Engineer: The target is a globin domain-containing protein from Seminavis robusta.

Target sequence: MDALAFFDGECYFGIVSEVSESWDRVKMIESYDEMFGATLFKCMYDIAPDAWTPFAFTADDVEQKNEKFMVFAKRFVRMLDLAVHMLGPDMDIVAEEMMDLGPAHARYGVTARHFELMGQALGHTLEKVLSSRDCTPSTKHSWEKIFSFMSAYMLEGAKSV

Starting minibinder: SREELKRRIRRFLREFGDELEEMQRRAARIAAENPESPSGALALGIATWMLMMLDLFRRYLRR

Analyst: All structures and mutation effects here are computed predictions, not measurements.

Engineer: Would the binder's F16L variant be preferred over the starting baseline for engaging the target?

Analyst: No, the baseline is predicted to bind better. Leu16, in the binder's first helix, still rests against the target's Arg75, but the binder's Leu5 loses the target's His85 and Met86. The broader ring may help seat that helix.

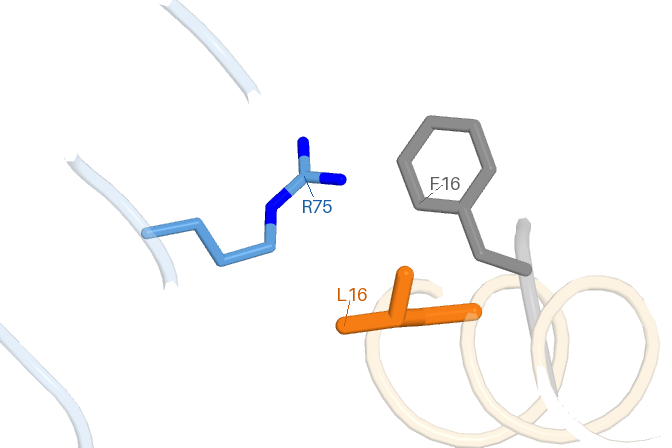
F16L beside the target's Arg75, with the old binder laid onto the new pose, the old side chain gray, the new one orange and the target blue. The close-ups each come from a single predicted structure, whose polar contacts are dashed; a bond that most other predictions lack is treated as absent in the text.

Engineer: Is binding enhanced by Y60K?

Analyst: No, predicted binding is diminished. Tyr60, late in the second helix, lies against the target's Met86 and Asp90, hydrogen bonding to the latter. Lysine keeps Met86 but trades Asp90 for a salt bridge to Glu97, while the binder's Leu5 and Arg8 lose contacts. The new charge pair apparently cannot make up for that.

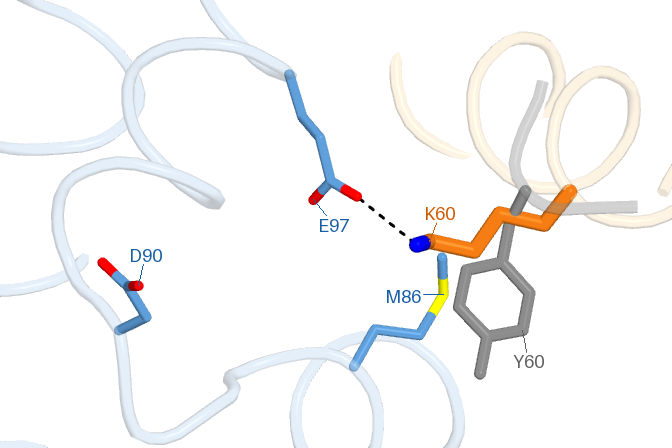
Y60K with the target's Met86, Asp90 and Glu97.

Engineer: If we make F57N, do we lose affinity?

Analyst: Yes, predicted affinity falls. Phe57, in the second helix, covers the target's Met79, Leu82 and Met86. Asparagine hydrogen bonds to the backbone of Met79 and Ala83, but packs only against Leu82, and the binder's Leu5 and Arg8 again lose contacts. A polar amide probably suits this greasy patch poorly.

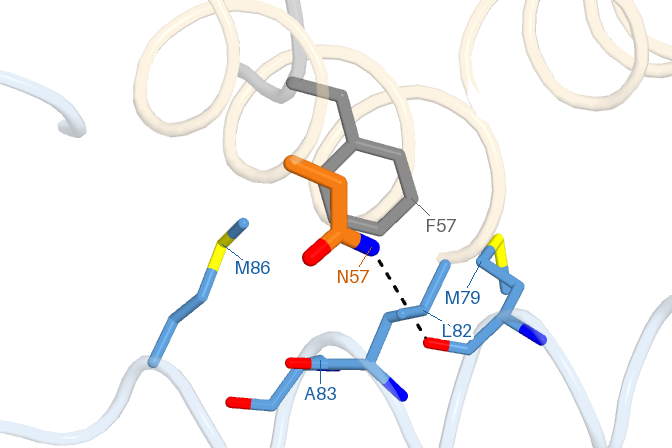
F57N among the target's Met79, Leu82, Ala83 and Met86.

Engineer: What happens to binding if we go with R8Q?

Analyst: It is roughly unchanged in the prediction. Arg8, in the first helix, forms a salt bridge with the target's Asp81 and leans on Leu82. Glutamine only grazes Arg78 and Leu82, so that bridge seems dispensable.

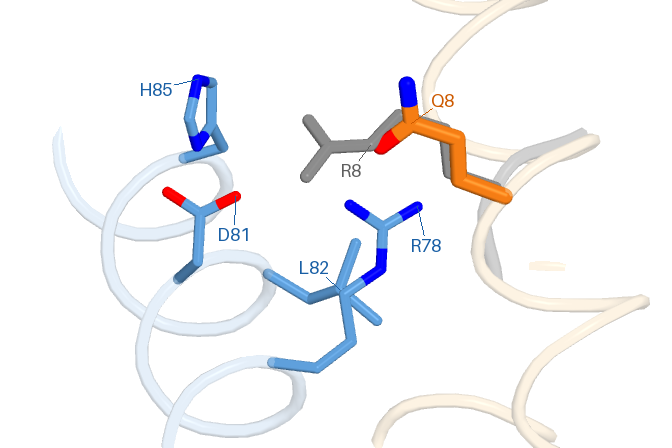
R8Q near the target's Arg78, Asp81, Leu82 and His85.

Engineer: Would F57L be preferred over the baseline?

Analyst: No, neither is predicted to bind better. Leucine keeps the target's Leu82 and gives up Met79 and Met86, while the binder's Leu20 picks up Phe72 and Met79. Since leucine is tolerated and asparagine is not, nonpolar character may matter more here than the ring.

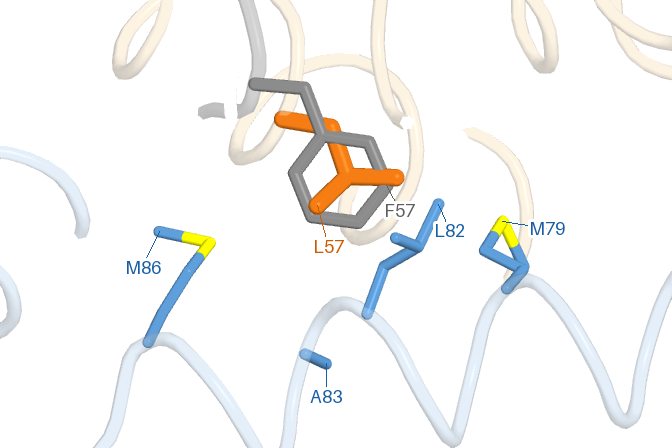
F57L with the target's Met79, Leu82, Ala83 and Met86.

Engineer: Is binding enhanced by A27M, S39Y and I46T together?

Analyst: No, modelled binding is essentially unaltered. In the first helix, Met27 adds the target's Phe55 to alanine's contact with Pro54. In the second, Tyr39 keeps Asp50 but loses Ala51, and Thr46 keeps Met44 while exchanging Trp52 and Phe55 for Met118. Gains and losses may cancel, so the baseline stays.

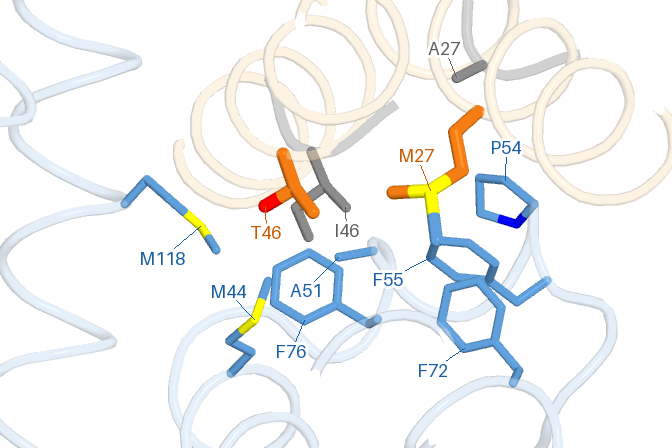
I46T and A27M with the target's Met44, Ala51, Pro54, Phe55, Phe72, Phe76 and Met118.

Engineer: If we make S39A alone, do we lose affinity?

Analyst: No, we are predicted to gain it, and this becomes the baseline. Alanine, near the start of the second helix, touches the target's Asp50 and Ala51 just as serine does, so the contacts don't explain the gain. Alanine may help by favoring the helix or by removing a hydroxyl that makes no hydrogen bond to the target.

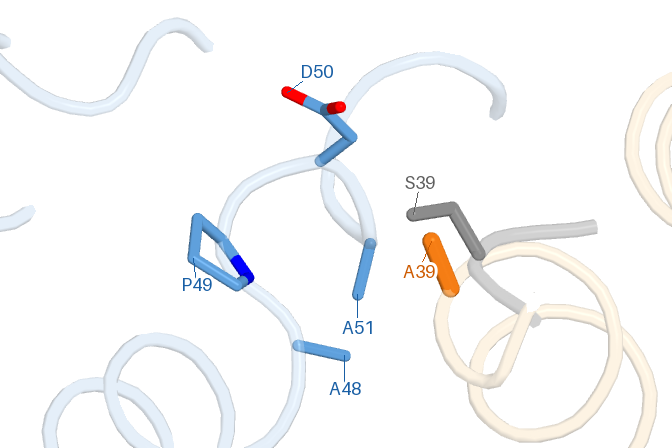
S39A beside the target's Ala48, Pro49, Asp50 and Ala51.

Engineer: What happens if we go with A39L, W49I and M52F?

Analyst: Predicted binding hardly moves, and the baseline stays. Leu39 keeps only the target's Asp50. Trp49, midway along the second helix, fills a nonpolar pocket of Phe76, Met79, Leu80, Phe115, Met118 and Phe147, whereas isoleucine touches Val110, His114 and Phe115. Phe52 retains methionine's contacts with Met98, His105 and Met154, swapping Phe115 for Leu101. The larger residue at 52 might offset the smaller one at 49.

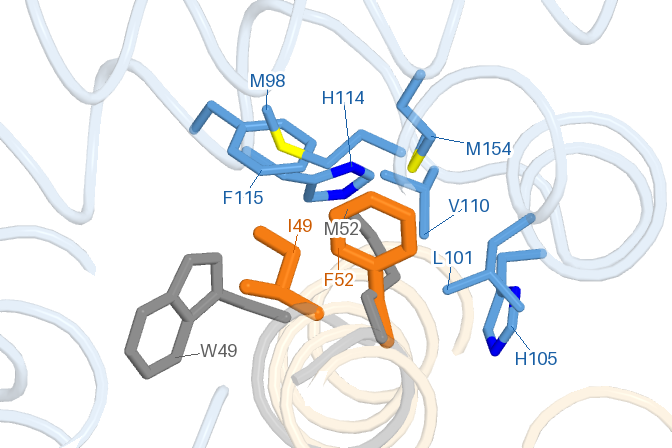
W49I and M52F with the target's Met98, Leu101, His105, Val110, His114, Phe115 and Met154.

Engineer: Would a variant with L5Y, F16L and M23F be preferred?

Analyst: No, the baseline is predicted to bind far better. In its first helix, Leu5 meets the target's His85 and Met86, Phe16 meets Arg75 and Met79, and Met23 meets Phe55 and Phe72. The variant cannot be placed reliably, so it has no contacts to interpret. F16L is unfavorable alone, and the added rings may crowd the interface, but the blame cannot be divided.

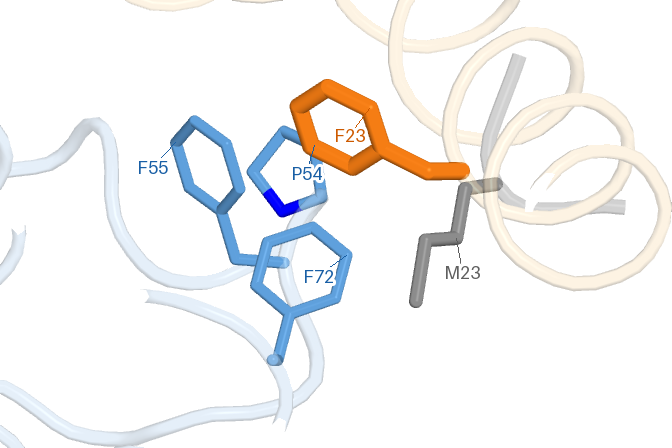
M23F with the target's Pro54, Phe55 and Phe72.

Engineer: Is binding enhanced by E15K?

Analyst: No, it is essentially unaltered in the model. Glu15, in the first helix, only brushes the target's Arg75, and Lys15 makes a backbone hydrogen bond with that residue. The charge reversal probably matters little because the side chain is peripheral.

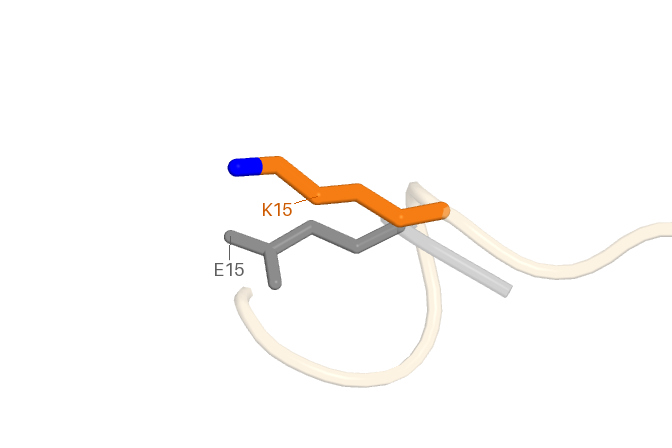
E15K, with no target residue close enough to be drawn.

Engineer: If we make F12L, do we lose affinity?

Analyst: No, affinity is expected to hold. Phe12, in the first helix, spans the target's Arg75, Arg78, Met79 and Leu82. Leucine keeps the nonpolar pair, which may be the part that matters, and the binder's Glu15 gains a salt bridge to Arg75. With no gain, the baseline stays.

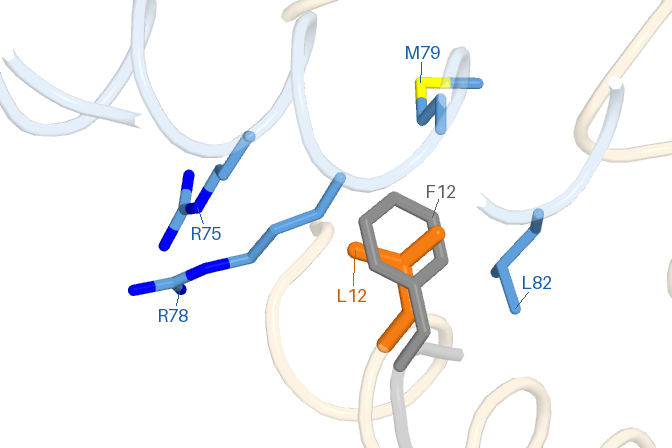
F12L with the target's Arg75, Arg78, Met79 and Leu82.

Engineer: What happens with F16L, F57M and R59H together?

Analyst: Predicted binding gets weaker. Leu16 loses the target's Met79, and Met57 keeps only Leu82. Arg59, late in the second helix, has salt bridges to Glu97 and Asp100 and touches Leu101, while histidine makes no lasting contact. The binder's Leu5 also comes away from His85 and Met86. F16L could account for the decline, but this step doesn't isolate it.

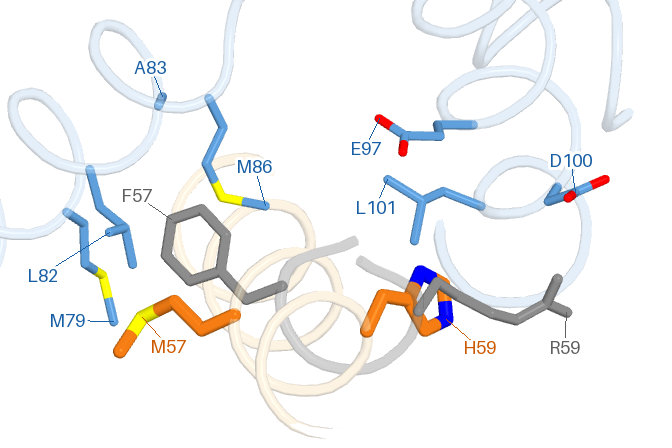
F57M and R59H with the target's Met79, Leu82, Ala83, Met86, Glu97, Asp100 and Leu101.

Engineer: Would R59N be preferred over the baseline?

Analyst: No, they are predicted to bind about equally. Asparagine gives up the salt bridges and the target's Leu101, but still touches Glu97 and hydrogen bonds to it. A neutral polar contact appears to be enough beside this acidic patch.

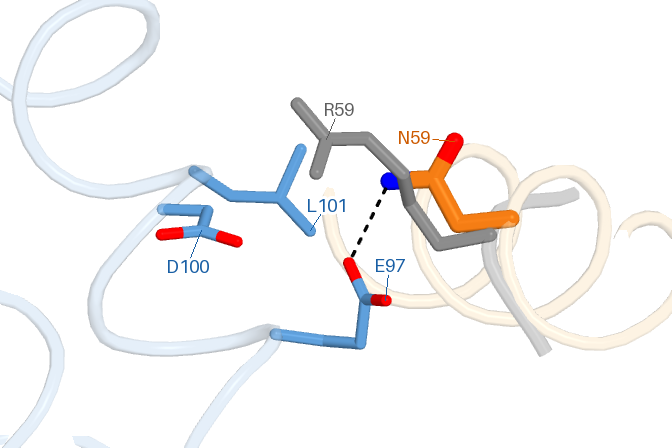
R59N near the target's Glu97, Asp100 and Leu101.

Engineer: Is binding enhanced by A32S, W49F and M52L?

Analyst: Yes, predicted binding is enhanced, and all three carry into the new baseline. Ser32, in the first helix, just reaches the target's Tyr108, where alanine has no stable contact. Phe49 occupies tryptophan's pocket, losing only Phe115. Leu52 keeps Met98, His105 and Phe115 and exchanges Met154 for Leu101. The first helix also adjusts, with Leu20 gaining the target's Phe72 and Gln24 leaving Tyr108. A smaller ring may let the helices settle better, though no single mutation can be credited.

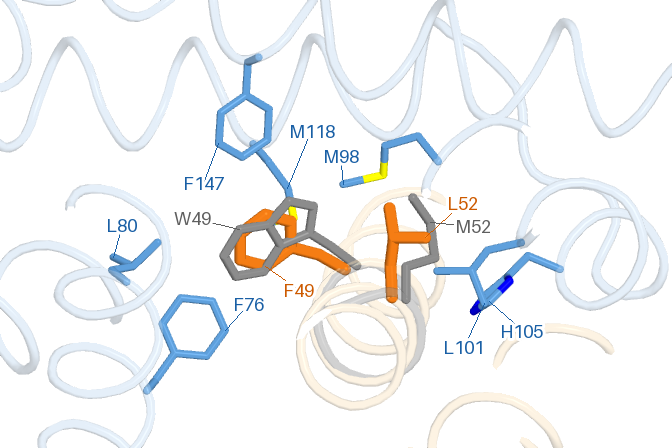
W49F and M52L with the target's Phe76, Leu80, Met98, Leu101, His105, Met118 and Phe147.

Engineer: If we make R2K, L5P and A39G, do we lose affinity?

Analyst: Yes, predicted affinity falls sharply. Lys2 loses arginine's salt bridge to the target's Asp90, Pro5 loses leucine's hold on His85 and Met86, and Gly39 only skims Ala48, Asp50 and Ala51. Proline and glycine both tend to destabilize helices, so weakening the start of each helix may compound these losses.

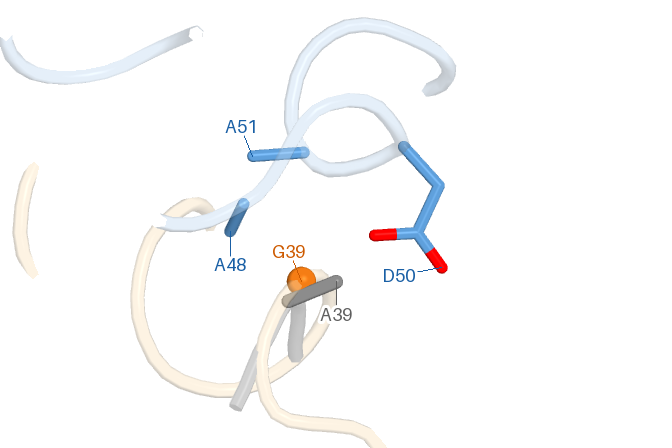
A39G beside the target's Ala48, Asp50 and Ala51.

Engineer: What happens if we go with Q24A?

Analyst: Predicted binding improves, and the baseline takes this mutation. Neither glutamine nor alanine at this first-helix position now holds a contact with the target. The binder's Leu56 gains the target's Met98, but the contacts offer no clear explanation. Alanine may steady the helix.

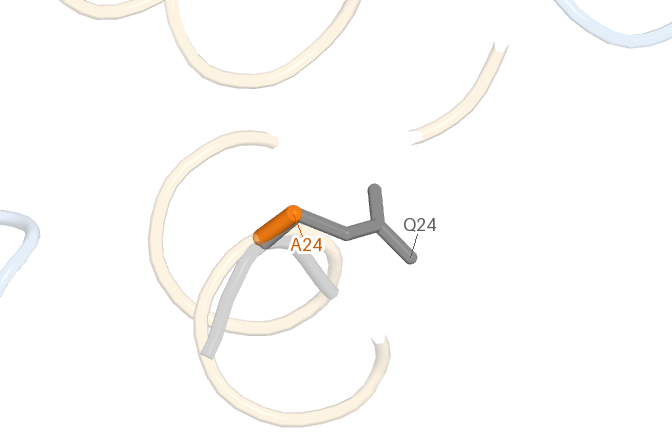
Q24A, with no target residue near enough to be shown.

Engineer: Would A41S be preferred over that baseline?

Analyst: No, the prediction favors neither. Ala41, in the second helix, lightly touches the target's His114 and Leu117, and serine adds a hydrogen bond to His114. That bond may only repay the cost of taking the hydroxyl out of water.

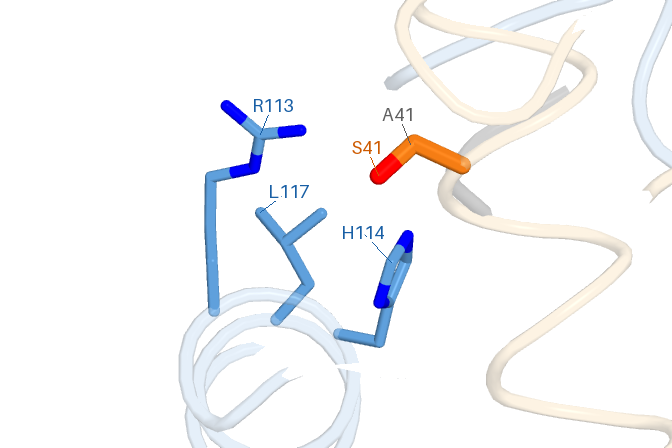
A41S with the target's Arg113, His114 and Leu117.

Engineer: Is binding enhanced by F12Y, L52A and Y60H?

Analyst: No, computed binding is essentially unaltered, and the baseline stays. Tyr12 keeps the target's Arg78, Met79 and Leu82 and adds a hydrogen bond to the backbone of Arg75. Ala52 gives up leucine's close packing, and the binder's Asp55 loses its hydrogen bond to the target's His105. His60 rests on Met86, as tyrosine does in this baseline. The new bond might offset the losses, but the effects cannot be separated.

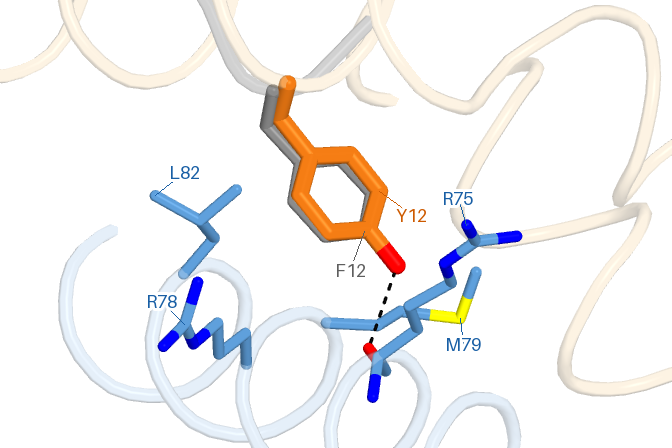
F12Y with the target's Arg75, Arg78, Met79 and Leu82.

Engineer: Which design is best overall?

Analyst: The one carrying Q24A, A32S, S39A, W49F and M52L. It is predicted to bind far better than the start, with a confidently modelled interface.

Final sequence: SREELKRRIRRFLREFGDELEEMARRAARIASENPESPAGALALGIATFMLLMLDLFRRYLRR

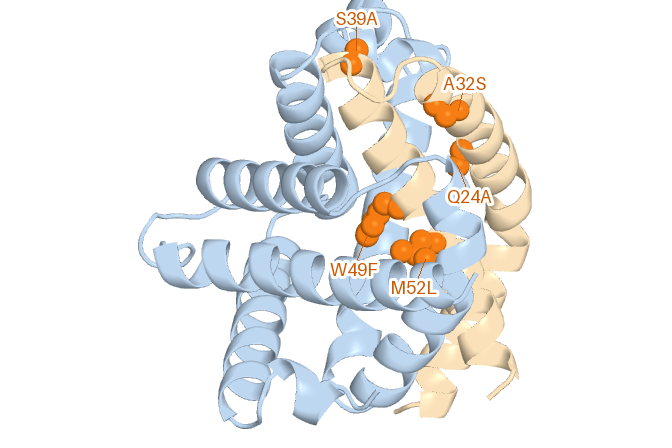
The whole final complex, with the target pale blue, the binder pale orange and the side chains that differ from the start as orange spheres.

Engineer: What does this target want from a binder?

Analyst: The predictions favor a largely nonpolar second helix set into the globin's hydrophobic surface. The binder's Phe49 sits among the target's Phe76, Met79, Met118 and Phe147, flanked by the binder's Ile46 and Met50, while Leu52 meets the target's Met98, Leu101, His105 and Phe115. Phenylalanine and leucine at 49 and 52 are favored as part of a group, and other nonpolar combinations are tolerated. Position 57 does best with phenylalanine or leucine, and a ring at 60 fares better than lysine.

On the first helix, the predictions favor keeping Leu5 against the target's His85 and Met86, phenylalanine at 16 against Arg75, and an aromatic or leucine at 12 over Met79 and Leu82. Alanine is favored at binder positions 24 and 39, though it makes no new contact at either.

The salt bridges from the binder's Arg8 and Arg59 each look replaceable, and an extra hydrogen bond from position 41 brings no predicted gain. The predictions argue against asparagine at 57, leucine at 16, combining that leucine with rings at 5 and 23, and putting proline and glycine together into the helices.